# Fitting a minibinder to a YCII-related domain

The surface we set out to examine belonged to a YCII-related domain-containing protein: a helix with exposed hydrophobic side chains and glutamates toward either end, flanked by loops rich in glycine and proline. A 76-residue minibinder covered it with two helices.

Target sequence: MAKFLYGYHGGKMPETEAEEQASIAAWVAWVTKYEASMPDPGNPVGQSKTVSASGISDDGGANPLSGYAIIEAANIDEATAIANECPIIGEGGSVEVAQIMEM

Starting binder: KKKKEKKELLKKIAKKIKKKVVEIAIKEASKMLREARKNGELGPDTFWEILWMFIKLIRKVMKEIKKEFEKELEKQ

In silico complex, binder last:
Amino acid sequence: MAKFLYGYHGGKMPETEAEEQASIAAWVAWVTKYEASMPDPGNPVGQSKTVSASGISDDGGANPLSGYAIIEAANIDEATAIANECPIIGEGGSVEVAQIMEM
Amino acid sequence: KKKKEKKELLKKIAKKIKKKVVEIAIKEASKMLREARKNGELGPDTFWEILWMFIKLIRKVMKEIKKEFEKELEKQ
């Protein structure tokens, strides 16, 4: 088993009560379904900054982080299959999946 | 036979309790969001903060339910 970083990017905030209820239900269902594969459910993050040789960007760059989680899976294909079910994908966001190389 | 029936009953009860925890959490999270909106307290991250608070609470409750039912199944 290996650990993978999920980097959440984007994701639209619900605009109606019906959308809120649907999003809450979907996220709770997904996290519950994969509880055993999710050693750290992570956290949302606030507005980010990008620091580079060209300076500091206040908007978090081209693809700002919106949150993270830690997933445990046999390989990256399994980790991406779990990520493919994440509600953020249907909410206009994405999941960046990268193996944590434990040295 | 009797041991197997007890095991199936305990599994069924655990599933019902877990489902109820989820239903309550969704209702309470929605209620908190409604109150925040009514009071003008919705910030740019409020939805995600409330959602993650309930996700972490649900995970903690689910782990305790699993732990207690596994202990009961082990006794049987």

Every structure and binding change here came from a computer model judging predicted interfaces, not from measurement. Each candidate carried mutations in the template, the best binder so far, and only an improvement was carried forward.

## 1. V22W+S30L+W52E

V22W+S30L+W52E was expected to hurt binding badly, and the model could not place the binder reliably. In its first helix, V22 had touched target V28, while S30 only grazed the surface. In its second, W52 had lain against target Y8, W27 and G42 through P44, hydrogen-bonding to the loop backbone. Putting a charge there was plausibly costly, though the other mutations may have contributed.

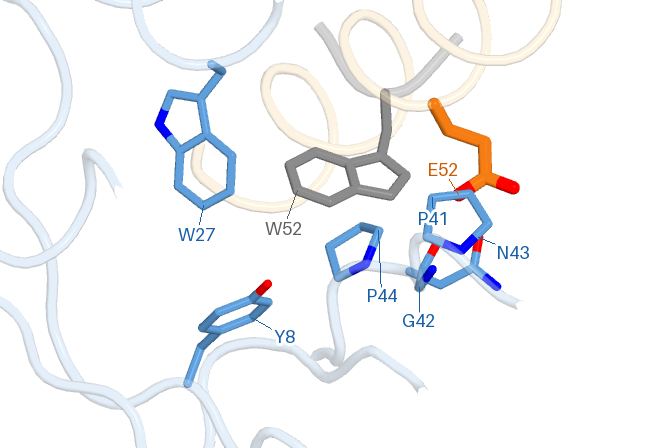
W52E near target Y8, W27 and P41 through P44, with the old side chain gray, the new one orange and target residues blue. Only one of the repeated predictions is pictured each time, with dashes for its possible hydrogen bonds; the description keeps to bonds found in a majority of the models.

## 2. W48M+W52F

We could expect W48M+W52F to hurt. Binder M48 kept target P44 but let go of target W27. Binder F52 preserved much of the packing, but without an indole NH it made no hydrogen bonds to the backbone of target P41 and G42. Either loss could have mattered.

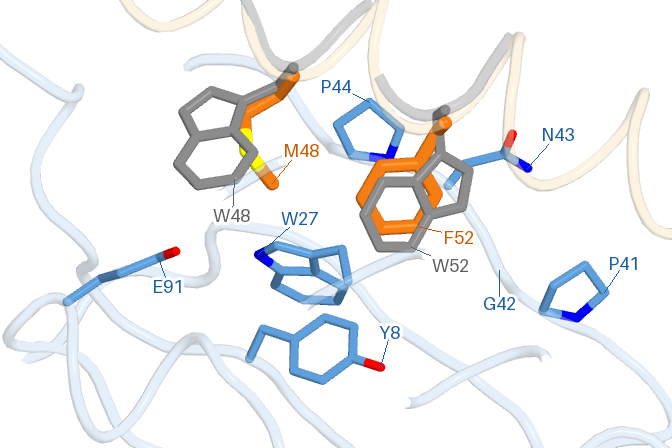
W52F and W48M beside target W27 and P41 through P44.

## 3. I26V+I55V

Trimming two isoleucines, I26V+I55V, was also expected to hurt. Binder V26 still met target I24 and A25, and V55 kept target V31 while adding W27. Those contacts hardly explained the decline, although binder F47 did slip off target S23 and I24.

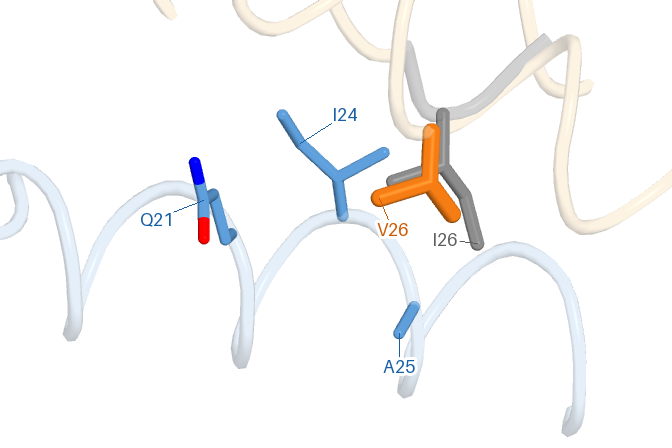
I26V with target Q21, I24 and A25.

## 4. R37D+P44A+R59Y

R37D+P44A+R59Y was expected to make little difference. Binder D37 gave up the salt bridge to target E20, which binder R34 picked up. In the second helix, A44 settled against target M13, and Y59 added contact with target E35 and a hydrogen bond to the P39 backbone. Gains and losses may have cancelled.

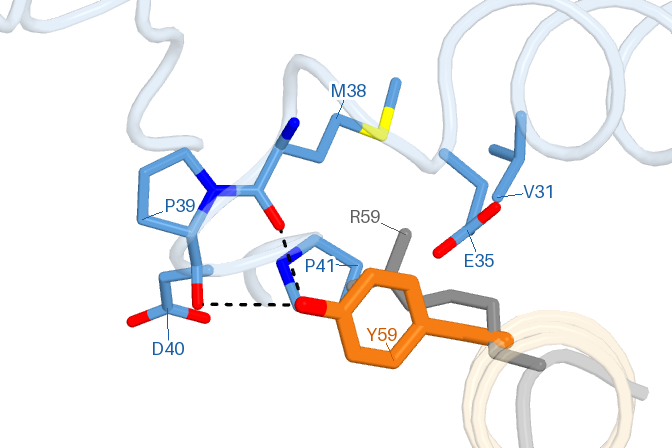
R59Y among target V31, E35, M38, P39 and P41.

## 5. R37E+K56Y+R59F

With R37E+K56Y+R59F, the expectation was that binding would suffer. Binder E37 lost the bridge to target E20, although Y56 added a hydrogen bond to target D40. Binder F59 left target V31 and, having no side-chain donor, lost the hydrogen bond to the target M38 backbone. That bond had survived with tyrosine, hinting that it was useful.

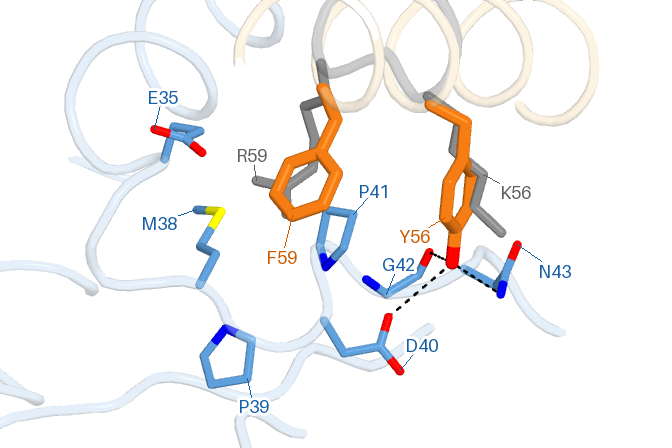
R59F and K56Y along target E35 and M38 through N43.

## 6. L51Y+K56N

L51Y+K56N was expected to hurt severely, and no trustworthy binding arrangement emerged. Binder L51 had nestled against target I24 and W27, where tyrosine may have been too bulky. Asparagine may also have been too short to replace binder K56's hydrogen bonds to target G42 and N43.

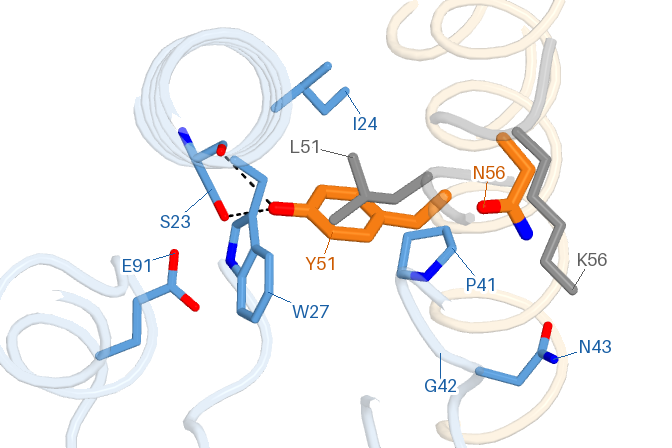
L51Y and K56N near target I24, W27, G42 and N43.

## 7. L33F+P44I+F47I

L33F+P44I+F47I was likewise expected to hurt. Binder F33 retained target E20 and I24, and binder I44 rested on target M13. At binder position 47, isoleucine held target M13 and P14 but no longer reached E20, S23 or I24. The broad aromatic ring probably filled this space better.

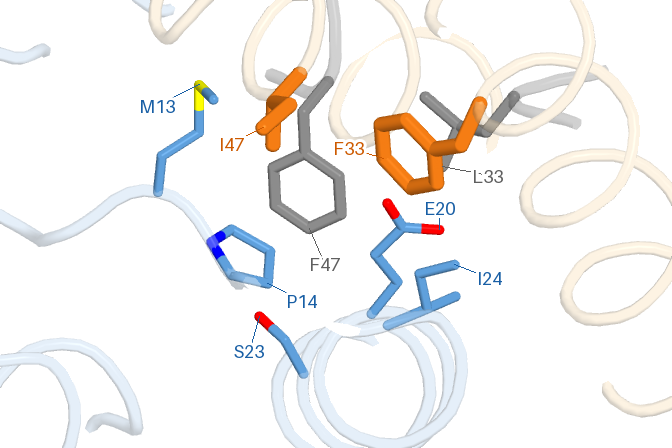
F47I and L33F with target M13, P14, E20, S23 and I24.

## 8. L33I+I55K+K63L

A heavy cost to binding was expected from L33I+I55K+K63L. Binder I33 lost target E20, while L63 remained peripheral to target E35. Binder K55 hydrogen-bonded to the target P41 backbone, but brought a charge alongside target W27 and V31. One hydrogen bond probably could not repay stripping water from that charge.

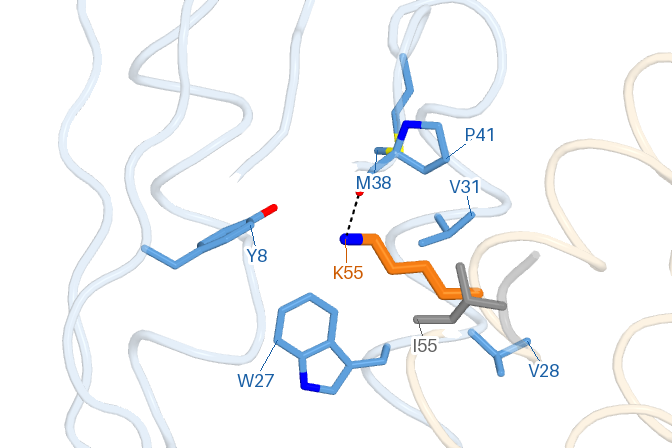
I55K beside target W27, V31 and P41.

## 9. S30H+R34N

S30H+R34N was expected neither to help nor to hurt appreciably. Binder H30 gained packing against target Q21, while the neutral N34 surrendered the salt bridge to target E17. That bridge, at the edge of the interface, seemed replaceable.

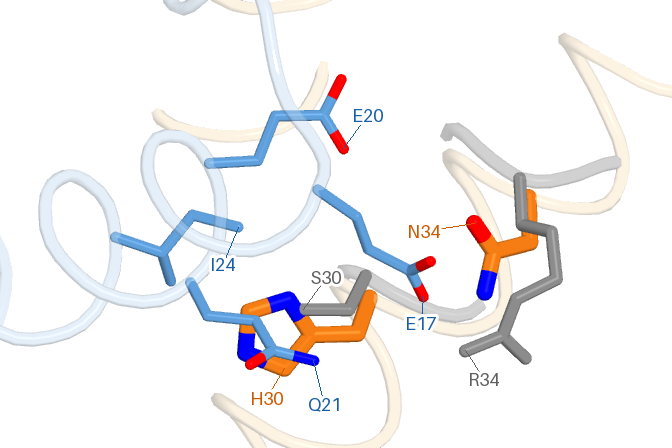
S30H and R34N near target E17 and Q21.

## 10. P44Y+R59H

P44Y+R59H was expected to help, and it became the template. Where the binder's proline had only brushed target M13, tyrosine lay against it and hydrogen-bonded to the target G11 backbone. Binder H59 exchanged target V31 for E35 while keeping P41 and the hydrogen bond to M38. Both rings combined packing with a polar group, which may have suited the exposed backbone, but their contributions were not separated.

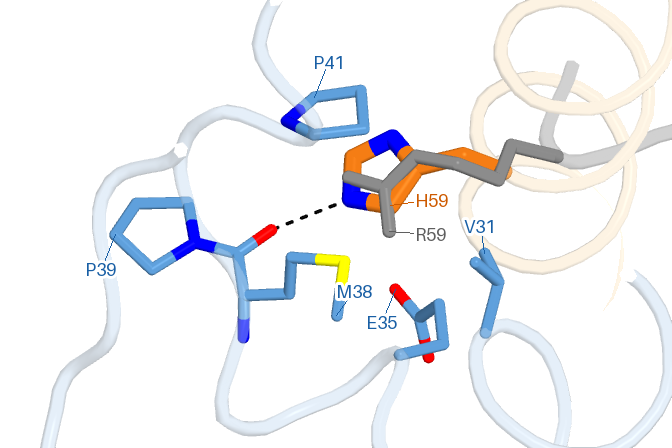
R59H among target V31, E35, M38 and P41.

## 11. S30A+M62D

On this new template, S30A+M62D was expected to hurt. Binder S30 had now been hydrogen-bonding to target Q21, which alanine could not do. Binder M62 had covered target T32 and E35; aspartate lost T32 and set a negative charge beside E35. Repulsion probably contributed, despite a new salt bridge from binder K66 to that glutamate.

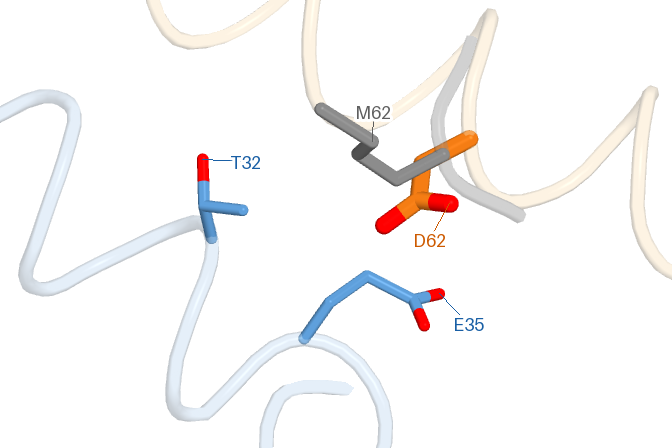
M62D next to target T32 and E35.

## 12. S30Q+R37F+I58A

S30Q+R37F+I58A was expected to hurt a great deal. Binder Q30 made richer contact with target Q21 and I24, but F37 lost the target E20 salt bridge, and A58 scarcely reached target V28. Binder V22 lost V28 too. Since an earlier candidate had tolerated losing R37, uncovering this hydrophobic spot seemed the likelier cause.

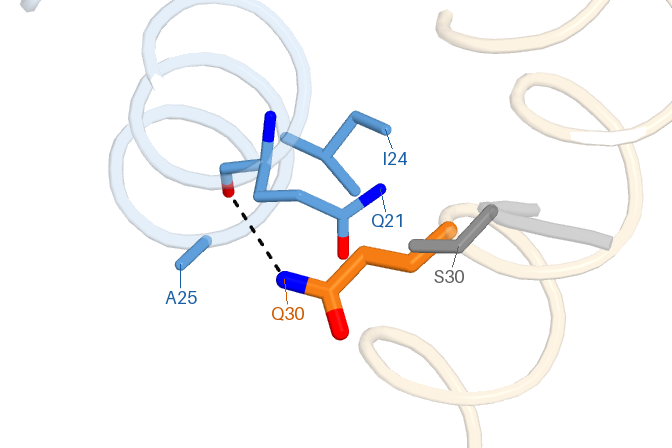
S30Q with target Q21, I24 and A25.

## 13. L33F+R34G

The expected effect of L33F+R34G was essentially neutral. Binder F33 kept target I24 and added E20, while G34 abandoned the bridge to target E17. Again that bridge looked optional, and the tolerance of F33 suggested that candidate 7's trouble lay elsewhere.

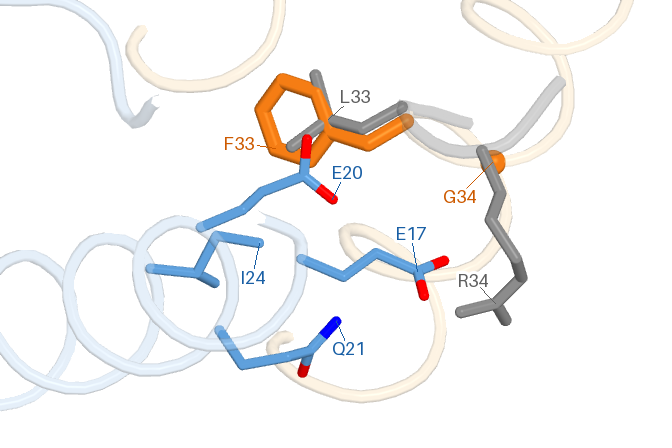
L33F and R34G near target E17, E20 and I24.

## 14. F47S+L51Q+K56I

F47S+L51Q+K56I was expected to hurt sharply. Binder S47 largely withdrew from target M13 and P14, Q51 lost target W27, and I56 traded a hydrogen bond to target N43 for packing on P41. The binder shifted its position, plausibly because polar side chains had replaced central hydrophobic supports.

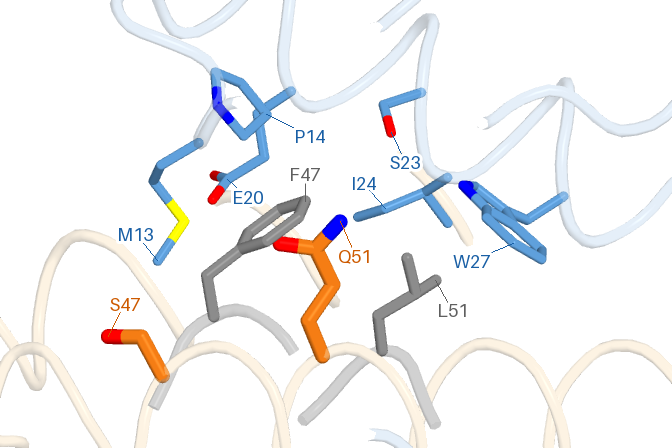
L51Q and F47S with target M13, P14, I24 and W27.

## 15. I26T+K56M+I58F

I26T+K56M+I58F, too, was expected to do serious harm. Binder T26, smaller and more polar, lost target V28. Binder M56 touched target P41 but gave up the hydrogen bond to N43. Binder F58 stayed on target V28, yet neighbouring H59 and M62 lost contacts, perhaps because the ring crowded them.

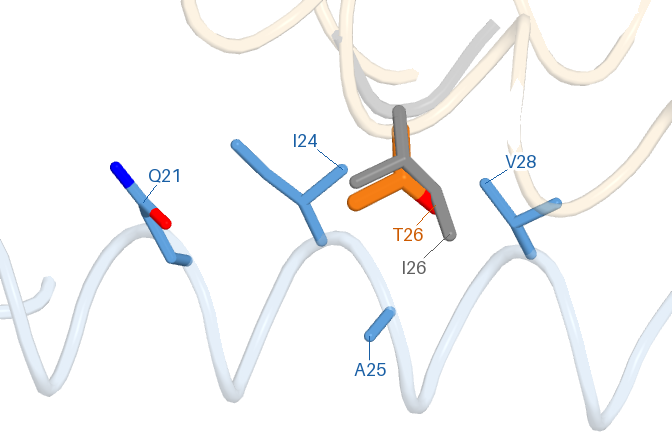
I26T beside target I24, A25 and V28.

## 16. Y44L+K63R

Y44L+K63R was expected to leave binding much as it was. Binder L44 kept target M13 but lost the hydrogen bond to G11. Binder R63 gained a salt bridge to target E35 and hydrogen bonds to the E35 and M38 backbone, possibly compensating at the other end of the helix.

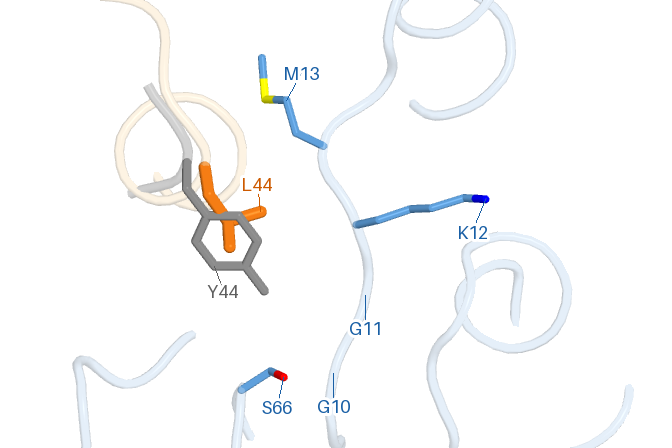
Y44L with target G11, K12 and M13.

## 17. G43I+L51V+I58Y

For G43I+L51V+I58Y, the expectation was that binding would be badly hurt. Binder I43, in the connecting loop, still only skimmed target M13. The shorter V51 pulled back from target I24 and W27, and Y58 left target V28 to hydrogen-bond with T32 and E35. Binder W52 also lost its backbone hydrogen bonds. New polar contacts apparently could not replace a snug centre.

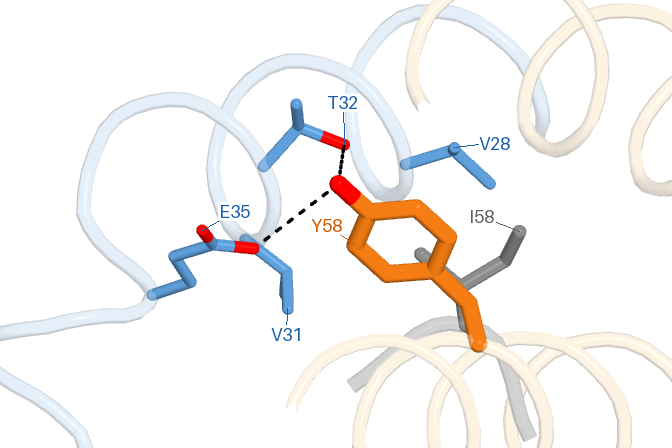
I58Y near target V28, T32 and E35.

## 18. I58L+M62L+K66R

I58L+M62L+K66R was expected to help, and it replaced the template. Binder L58 kept target V28, and L62 kept target T32 and E35. Where binder K66 had made only glancing contact, arginine formed a salt bridge with target E35 and leaned on A36. That may have supplied the gain, though the helix-friendly leucines could also have contributed.

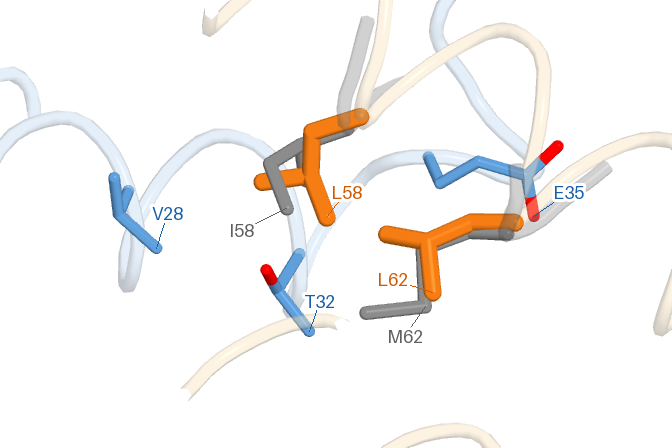
M62L and I58L against target V28, T32 and E35.

## What the target wanted

The best design combined P44Y+R59H with I58L+M62L+K66R. It was predicted to bind far better than the starting binder, with a confidently modelled interface.

Final binder: KKKKEKKELLKKIAKKIKKKVVEIAIKEASKMLREARKNGELGYDTFWEILWMFIKLLHKVLKEIRKEFEKELEKQ

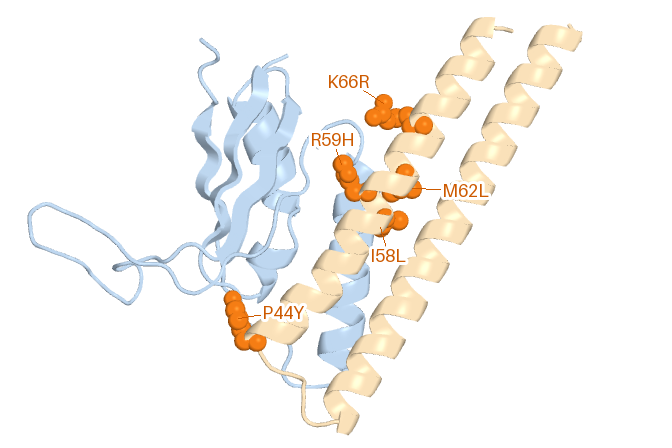
The final complex, with the target pale blue, the binder pale orange and side chains that differ from the start as orange spheres.

Most mutations travelled in groups, so the lessons for single positions remained inferences. The predictions favored a hydrophobic centre over target I24, W27, V28 and V31, supplied by isoleucine at binder positions 26 and 55, leucine at 51, and leucine or isoleucine at 58. They favored large aromatics beside it: binder F47 on target M13 and P14, and W48 and W52 on target W27 and P44.

Around that centre, the model preferred hydrogen-bond donors: binder Y44, W52, K56 and H59 faced target G11, G42, N43 and M38, respectively. Near target E35, it favored a nonpolar binder residue at 62 and arginine at 66. Binder positions 30, 33 and 34 looked more forgiving.

What the predictions argued against was charge at binder positions 52 and 55, an acid beside target E35, and shrinking, enlarging or adding polarity to the side chains at binder positions 51 and 58. Extra hydrogen bonds did not rescue the candidates that disturbed this hydrophobic centre.